Interviewer: What surface of the target does this binder cover?

Designer: A helical face and the neighbouring strands and loops of a transcriptional regulator from Halorubellus. The binder is a nanobody. All structures and binding effects here are computed predictions, not experimental findings.

Interviewer: The target sequence is: MSPDVSDLSLEKRVVLLGLASLEAEDGTPAHAPRVRRSCSERVAPHSEAVVGTLDEATVARALNELDASGHVDRVTPDTTSAVGKGRPEFALAAPTDAALSALGDDDALADAVDAVRDAT

The nanobody starts as: QVQLQESGGGLVQAGGSLRLSCAASRSTDNIYYMNWYRQPPGMQRELVATIAKDDSTFYADSVKGRFTISRDRARNTVYLQMNSLKPEDTGVYYCNAFADDREVGGFVDYWGQGTQVTVSS

The two are predicted to dock like this:
């Protein structure tokens, strides 16, 4: 089952790949700062289309919107911590291999996807 | 800290409409997203609509064209207008604020306690 990533913006695809890189190493669920570091360390070096560094706010926005579109699951504690406050973490909604295959069809990210697969 | 209180849930026949409200206890200046989630019976909580700090909006495919999220900044209140309701829209609807918390130094969720929506056939 492969997710449909063709309508996602480049920023969302980069963030999704950064999350997929973490999941391939059993590093999810992950919070936004960790995803951001994955994007800057594992995705950006392998894609000339990615200019500059995504800041945490941009990554957090992308993760929220990817949750809404069904590409990412927000992992929320089932505690009431009653106050209702939690630090959100995120995981892929699809299996890692399916996400990598879908993202690899994008020329802009093909090298980054290869790098993620090689590191596993 | 942000406290969220949902209201406006109830029982409605299929095809009907409801408007949910979420009152925030403080200004939303540090709130990047106000979200509505729902939890259908026996299922996981799912995001249905989001409104960003700049009022741009995003919707789950299952509710596009039927639900509208909006905000009254003066009242610190977010609304979810739900039209053309279907039995599968039944569930507990939760308001969520996704915000930068200066004390934690990162992004946090704030959750309300939820309001029940039941759509009968």

Numbering runs sequentially along each chain, without an antibody scheme. Each mutant is compared with the working design, the best so far. Is the Y33F, F58I mutant predicted to be the better binder?

Designer: No, it is predicted to be worse. Originally, Y33 in CDR1 rests against the target's R61 and N64 and hydrogen-bonds to its E65, which F58 in CDR2 also touches. Phenylalanine lacks the hydroxyl for that bond, but the mutant has no reliable pose and the two effects can't be separated here. The starting design stays.

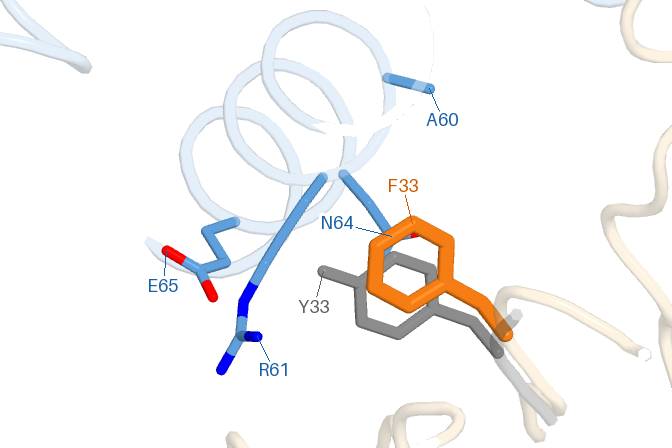
Y33F near target R61, N64 and E65, with the old side chain gray, the new one orange and target residues blue. Throughout, dashed lines are the polar contacts of just the one model drawn; the text follows the consensus of the predictions, so the two can differ.

Interviewer: Would D109G be expected to raise or lower binding?

Designer: Lower it, most likely. D109 in CDR3 forms a salt bridge with target R74, touches P88 and makes a backbone hydrogen bond with G86. The mutant's placement is uncertain, but glycine removes the charge and may loosen the loop.

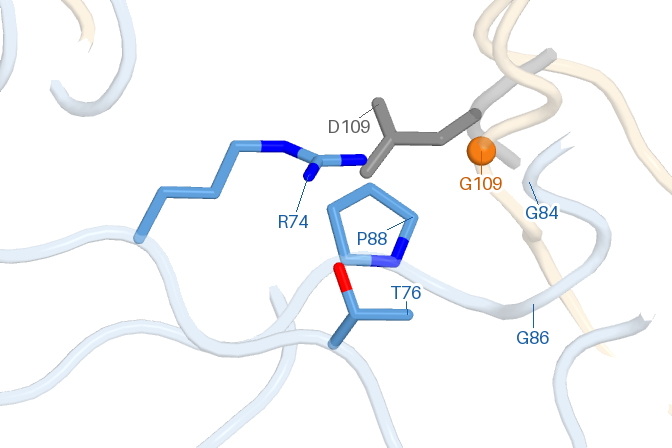
D109G beside target R74, G86 and P88.

Interviewer: With Y32D and V104L, would the binder be expected to hold on more firmly?

Designer: Yes, more firmly by prediction, and both enter the working design. In CDR1, position 32 trades contact with target A57 for a glancing approach to R61. In CDR3, leucine settles against target K85, which valine hardly reaches. Either charge attraction or the longer side chain could be responsible.

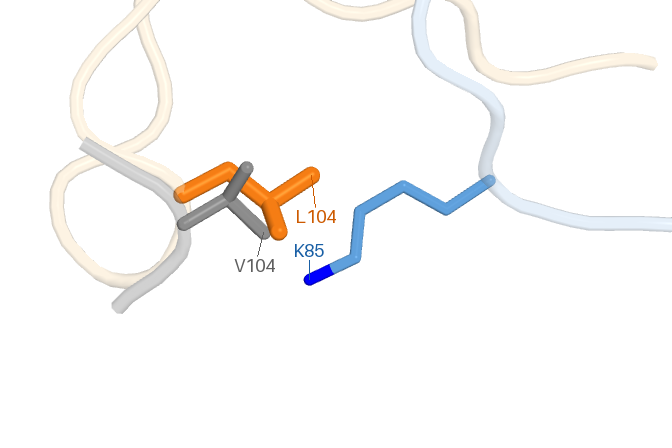
V104L beside target K85.

Interviewer: Does N35D with V108I help or hurt?

Designer: It hurts predicted binding badly. N35 in CDR1 hydrogen-bonds to target N64, and V108 in CDR3 lies against target K85. No dependable pose emerges. Burying a charge in place of a neutral amide may be costly, though isoleucine could contribute too.

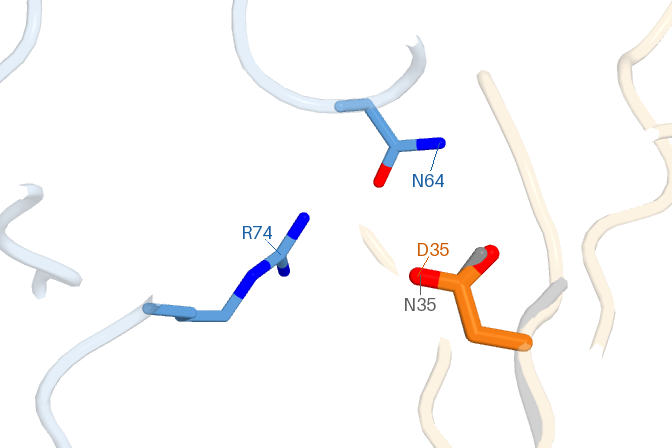
N35D laid onto the earlier design's pose, near target N64 and R74.

Interviewer: Should F98D be avoided?

Designer: Yes, predicted binding drops sharply. F98 in CDR3 spans the target's A60, N64, R74 and P88, linking the helix to the neighbouring strand and loop. The mutant can't be placed with confidence, but a small, charged aspartate presumably fills that space poorly.

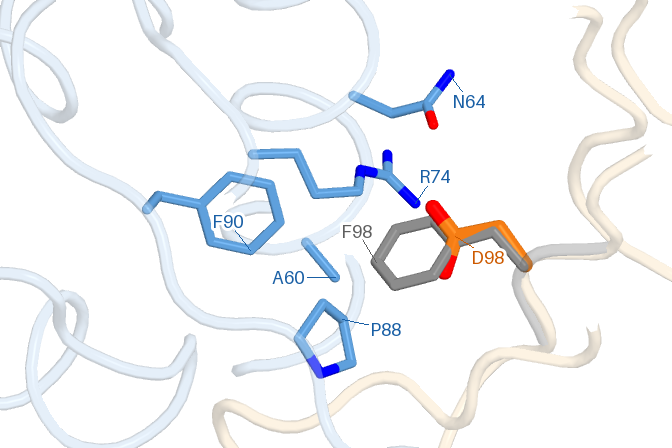
F98D laid onto the earlier design's pose, among target A60, N64, R74 and P88.

Interviewer: Is the Y33F, D101Q mutant predicted to bind better?

Designer: No, far worse, with no settled pose. It removes the hydroxyl that Y33 offers target E65, along with the charge behind the salt bridge from D101 in CDR3 to target K85. Either loss could matter.

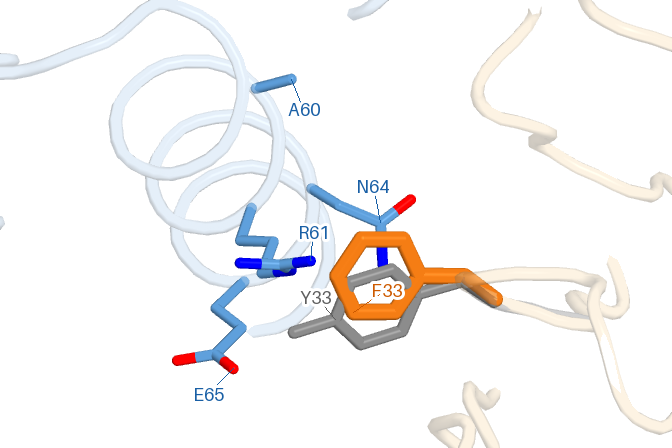
Y33F laid onto the earlier design's pose, near target R61, N64 and E65.

Interviewer: Relative to the working design, would D109Y be expected to raise or lower binding?

Designer: Most likely lower it, by a lot. Where the ring would sit is unclear, but tyrosine can't form the salt bridge with target R74. Since both tiny and bulky neutral replacements do worse, the aspartate's charge probably matters.

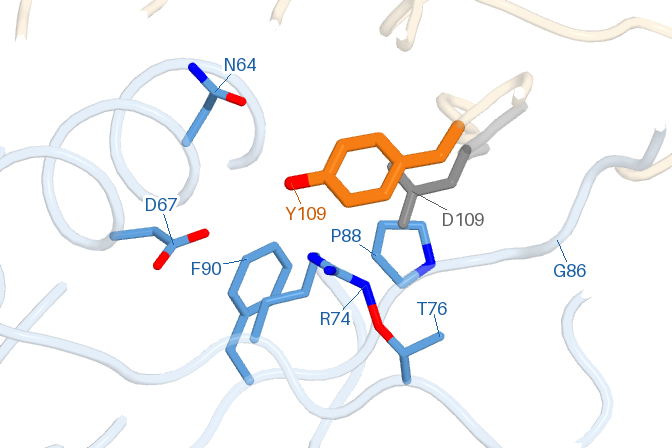
D109Y among target R74, G86 and P88.

Interviewer: Would V108Y give a firmer hold, as modelled?

Designer: Yes, the predicted hold is firmer, so it joins the working design. Valine touches only target K85, while tyrosine extends along K85, G86 and R87. Its broad ring plausibly suits the exposed glycine backbone and the long hydrocarbon stems of lysine and arginine.

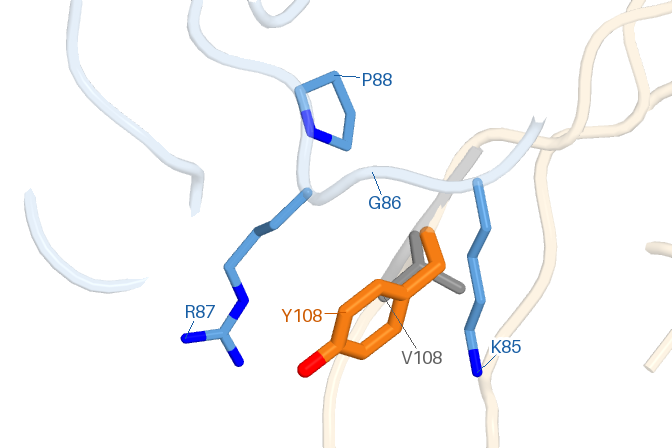
V108Y alongside target K85, G86 and R87.

Interviewer: Does N35Y help or hurt?

Designer: It hurts greatly in the prediction. A compact amide bonded to target N64 becomes a large aromatic ring. Crowding is a reasonable guess, though there is no trustworthy pose to confirm it.

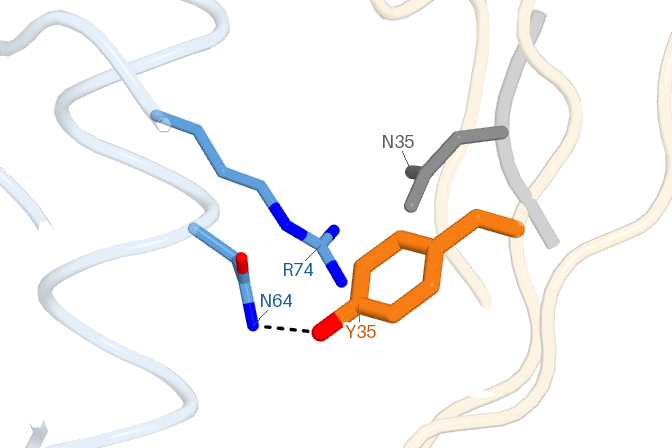
N35Y near target N64 and R74.

Interviewer: Should F58V be avoided?

Designer: Not necessarily; predicted binding is about the same, and the working design keeps F58. Valine retains the contact with target E65 and adds A68, which the binder's T50 now touches too. Those added contacts bring no clear benefit.

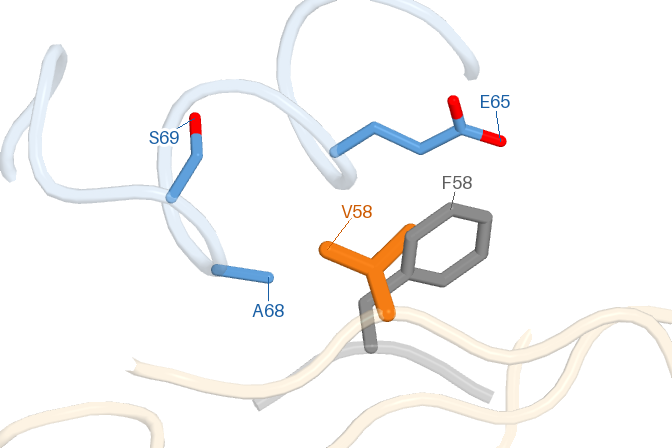
F58V near target E65, A68 and S69.

Interviewer: Is F58I alone predicted to make a better binder?

Designer: Yes, a far better one, and it is carried forward. Isoleucine lies against target E65, A68 and S69, and binder T50 again gains A68. It seems to fit the helix better than the flat ring while reaching further than valine. That casts suspicion on Y33F in the earlier pairing with F58I, although the surrounding sequence differs.

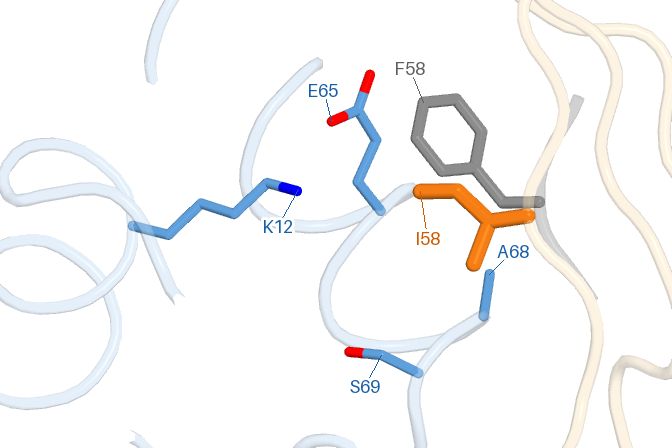
F58I near target K12, E65, A68 and S69.

Interviewer: Would T50L be expected to raise or lower binding?

Designer: Lower it steeply, most likely. T50 in CDR2 hydrogen-bonds to target N64 and touches A68. Leucine touches target E65 and A68, and binder D109 gains packing against target R74, but the hydrogen bond disappears. Extra nonpolar contact apparently can't make up for it.

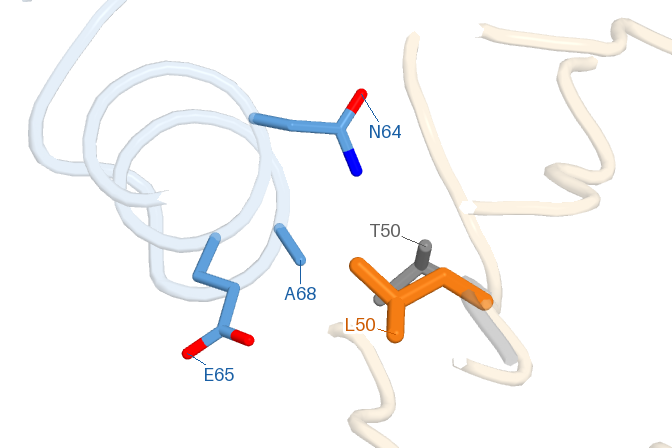
T50L beside target N64, E65 and A68.

Interviewer: With Y108L, would the binder be predicted to hold on more firmly?

Designer: No, much less firmly, as modelled. Leucine keeps target R87 but loses K85 and G86. With valine also trailing tyrosine, this position seems to reward covering the whole stretch more than hydrophobicity alone.

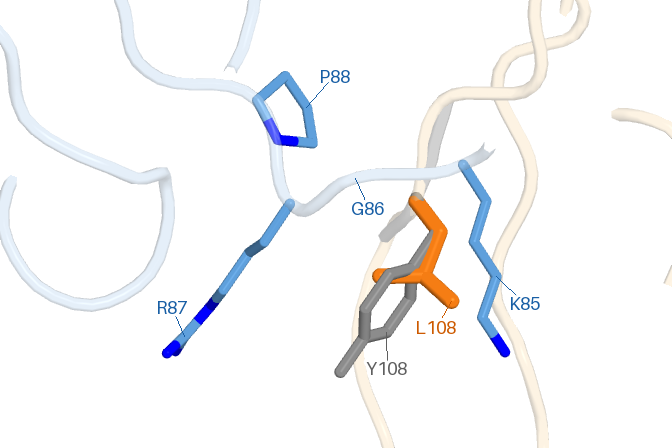
Y108L alongside target K85, G86 and R87.

Interviewer: Does D32N help or hurt?

Designer: It hurts predicted binding. Aspartate just grazes target R61, whereas asparagine makes no consistent contact, though binder F107 picks up target E56. The two side chains are similar in size, so the likely loss is attraction to the arginine, which needs no close packing.

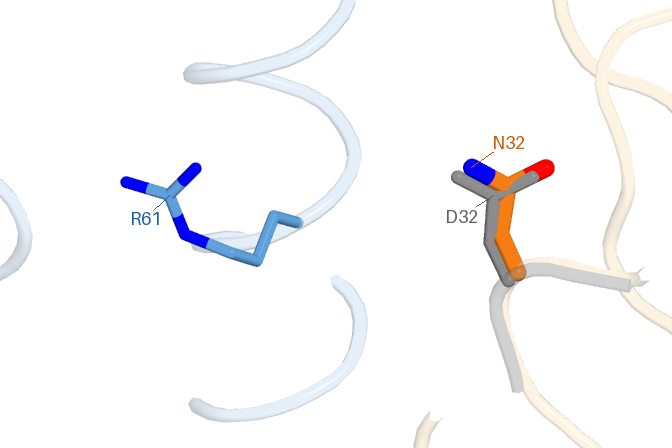
D32N near target R61.

Interviewer: Is N35H one to avoid?

Designer: Yes, computed binding falls a long way. Histidine still hydrogen-bonds to target N64, but its neighbours change. Binder T50 loses target N64 and A68, and framework Y37 no longer packs against target R74. New packing of binder D109 against target R74, and binder Q113 against target V83, doesn't compensate. The larger ring may shift the interface even while keeping its own bond.

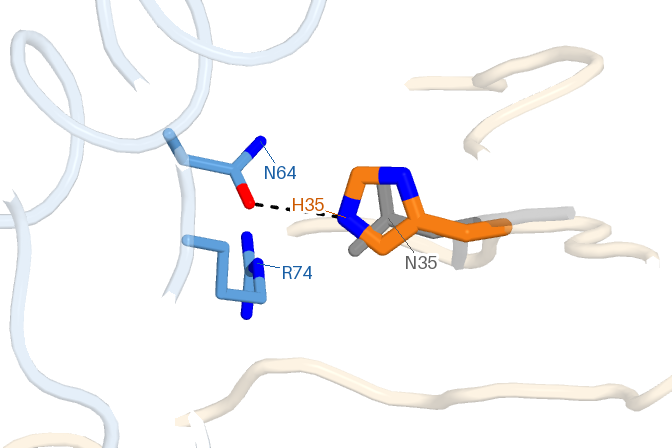
N35H near target N64 and R74.

Interviewer: Is the F98D, Y108I mutant predicted to be the better binder?

Designer: No, far worse, and its pose is unresolved. It gives up both the ring between target A60 and P88 and the ring along target K85 to R87. F98D is already damaging alone, so this says little about isoleucine.

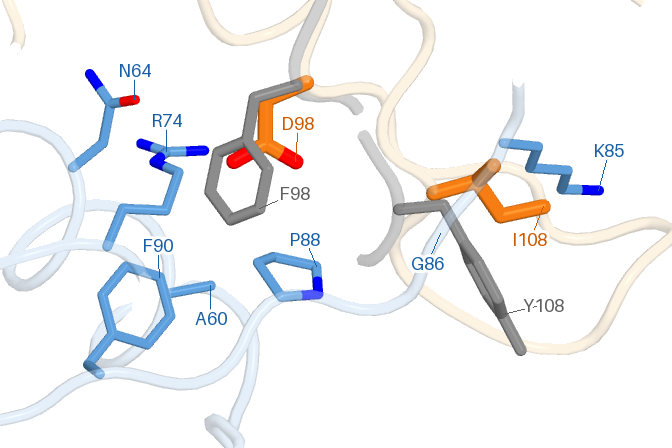
F98D and Y108I laid onto the earlier design's pose, near target A60, N64, R74, K85, G86 and P88.

Interviewer: Is F107V predicted to raise or lower binding?

Designer: A large drop is expected. F107 in CDR3 covers A57 and A60 on the target helix. Alanines leave a shallow surface that valine may be too short to reach, though the mutant has no reliable placement.

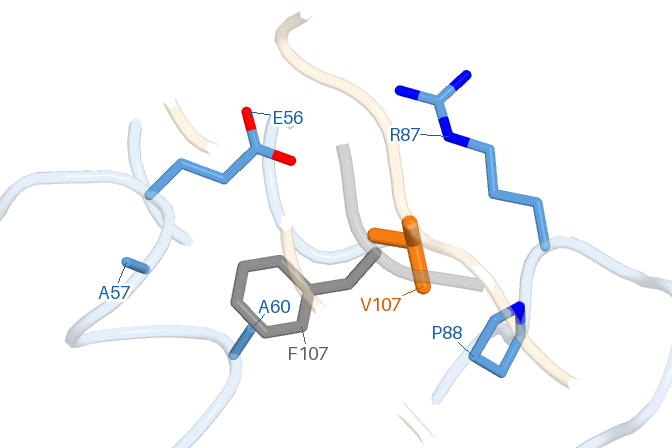
F107V laid onto the earlier design's pose, near target E56, A57 and A60.

Interviewer: Would D32N and T50L together be expected to give a firmer hold?

Designer: No, the predicted hold is far weaker, with no convincing pose. The pair removes the charge near target R61 and the hydroxyl bonded to target N64. Each is unfavorable alone, and combining them brings no rescue.

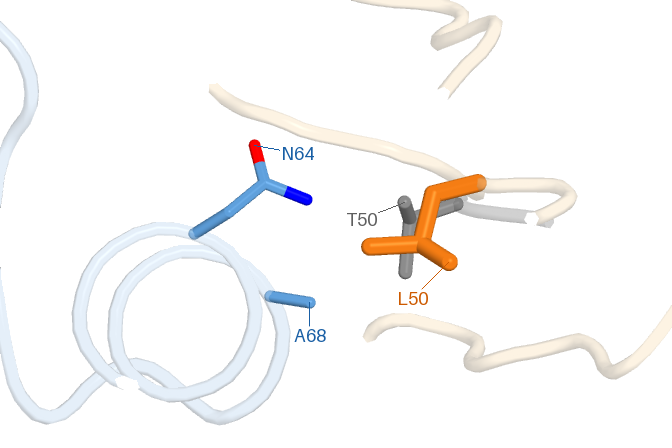
T50L beside target N64 and A68.

Interviewer: Which design comes out best overall?

Designer: The one carrying Y32D, F58I, V104L and V108Y. It is predicted to bind far better than the start, with a confidently modelled interface. Its sequence is: QVQLQESGGGLVQAGGSLRLSCAASRSTDNIDYMNWYRQPPGMQRELVATIAKDDSTIYADSVKGRFTISRDRARNTVYLQMNSLKPEDTGVYYCNAFADDRELGGFYDYWGQGTQVTVSS

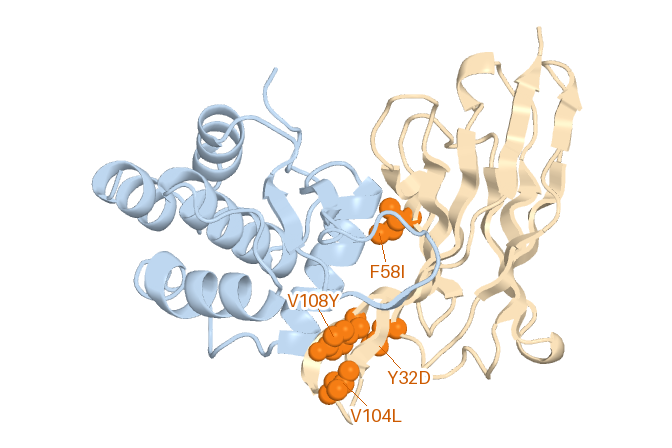
The final complex, with the target pale blue, the binder pale orange and side chains that differ from the start as orange spheres.

Interviewer: So what does this target want from a binder?

Designer: Along the helix, the predictions favor small polar partners for target N64, namely binder N35 and T50, with well-fitted packing around them. That means aromatic rings at binder 98 and 107, isoleucine at 58, and probably tyrosine at 33 for its bond to target E65.

Facing the target's basic residues, they favor aspartate at 109 for R74, aspartate at 32 near R61, and tyrosine at 108 along K85 to R87. Binder D101 and L104 may help at target K85, but neither is changed alone. Binder Y37, L47, Y110 and W111 also make contacts, with alternatives untested.

The predictions argue against bulk at 35 or 50, probably charge at 35, neutralizing 32 or 109, and replacing the rings at 98, 107 or 108 with smaller side chains.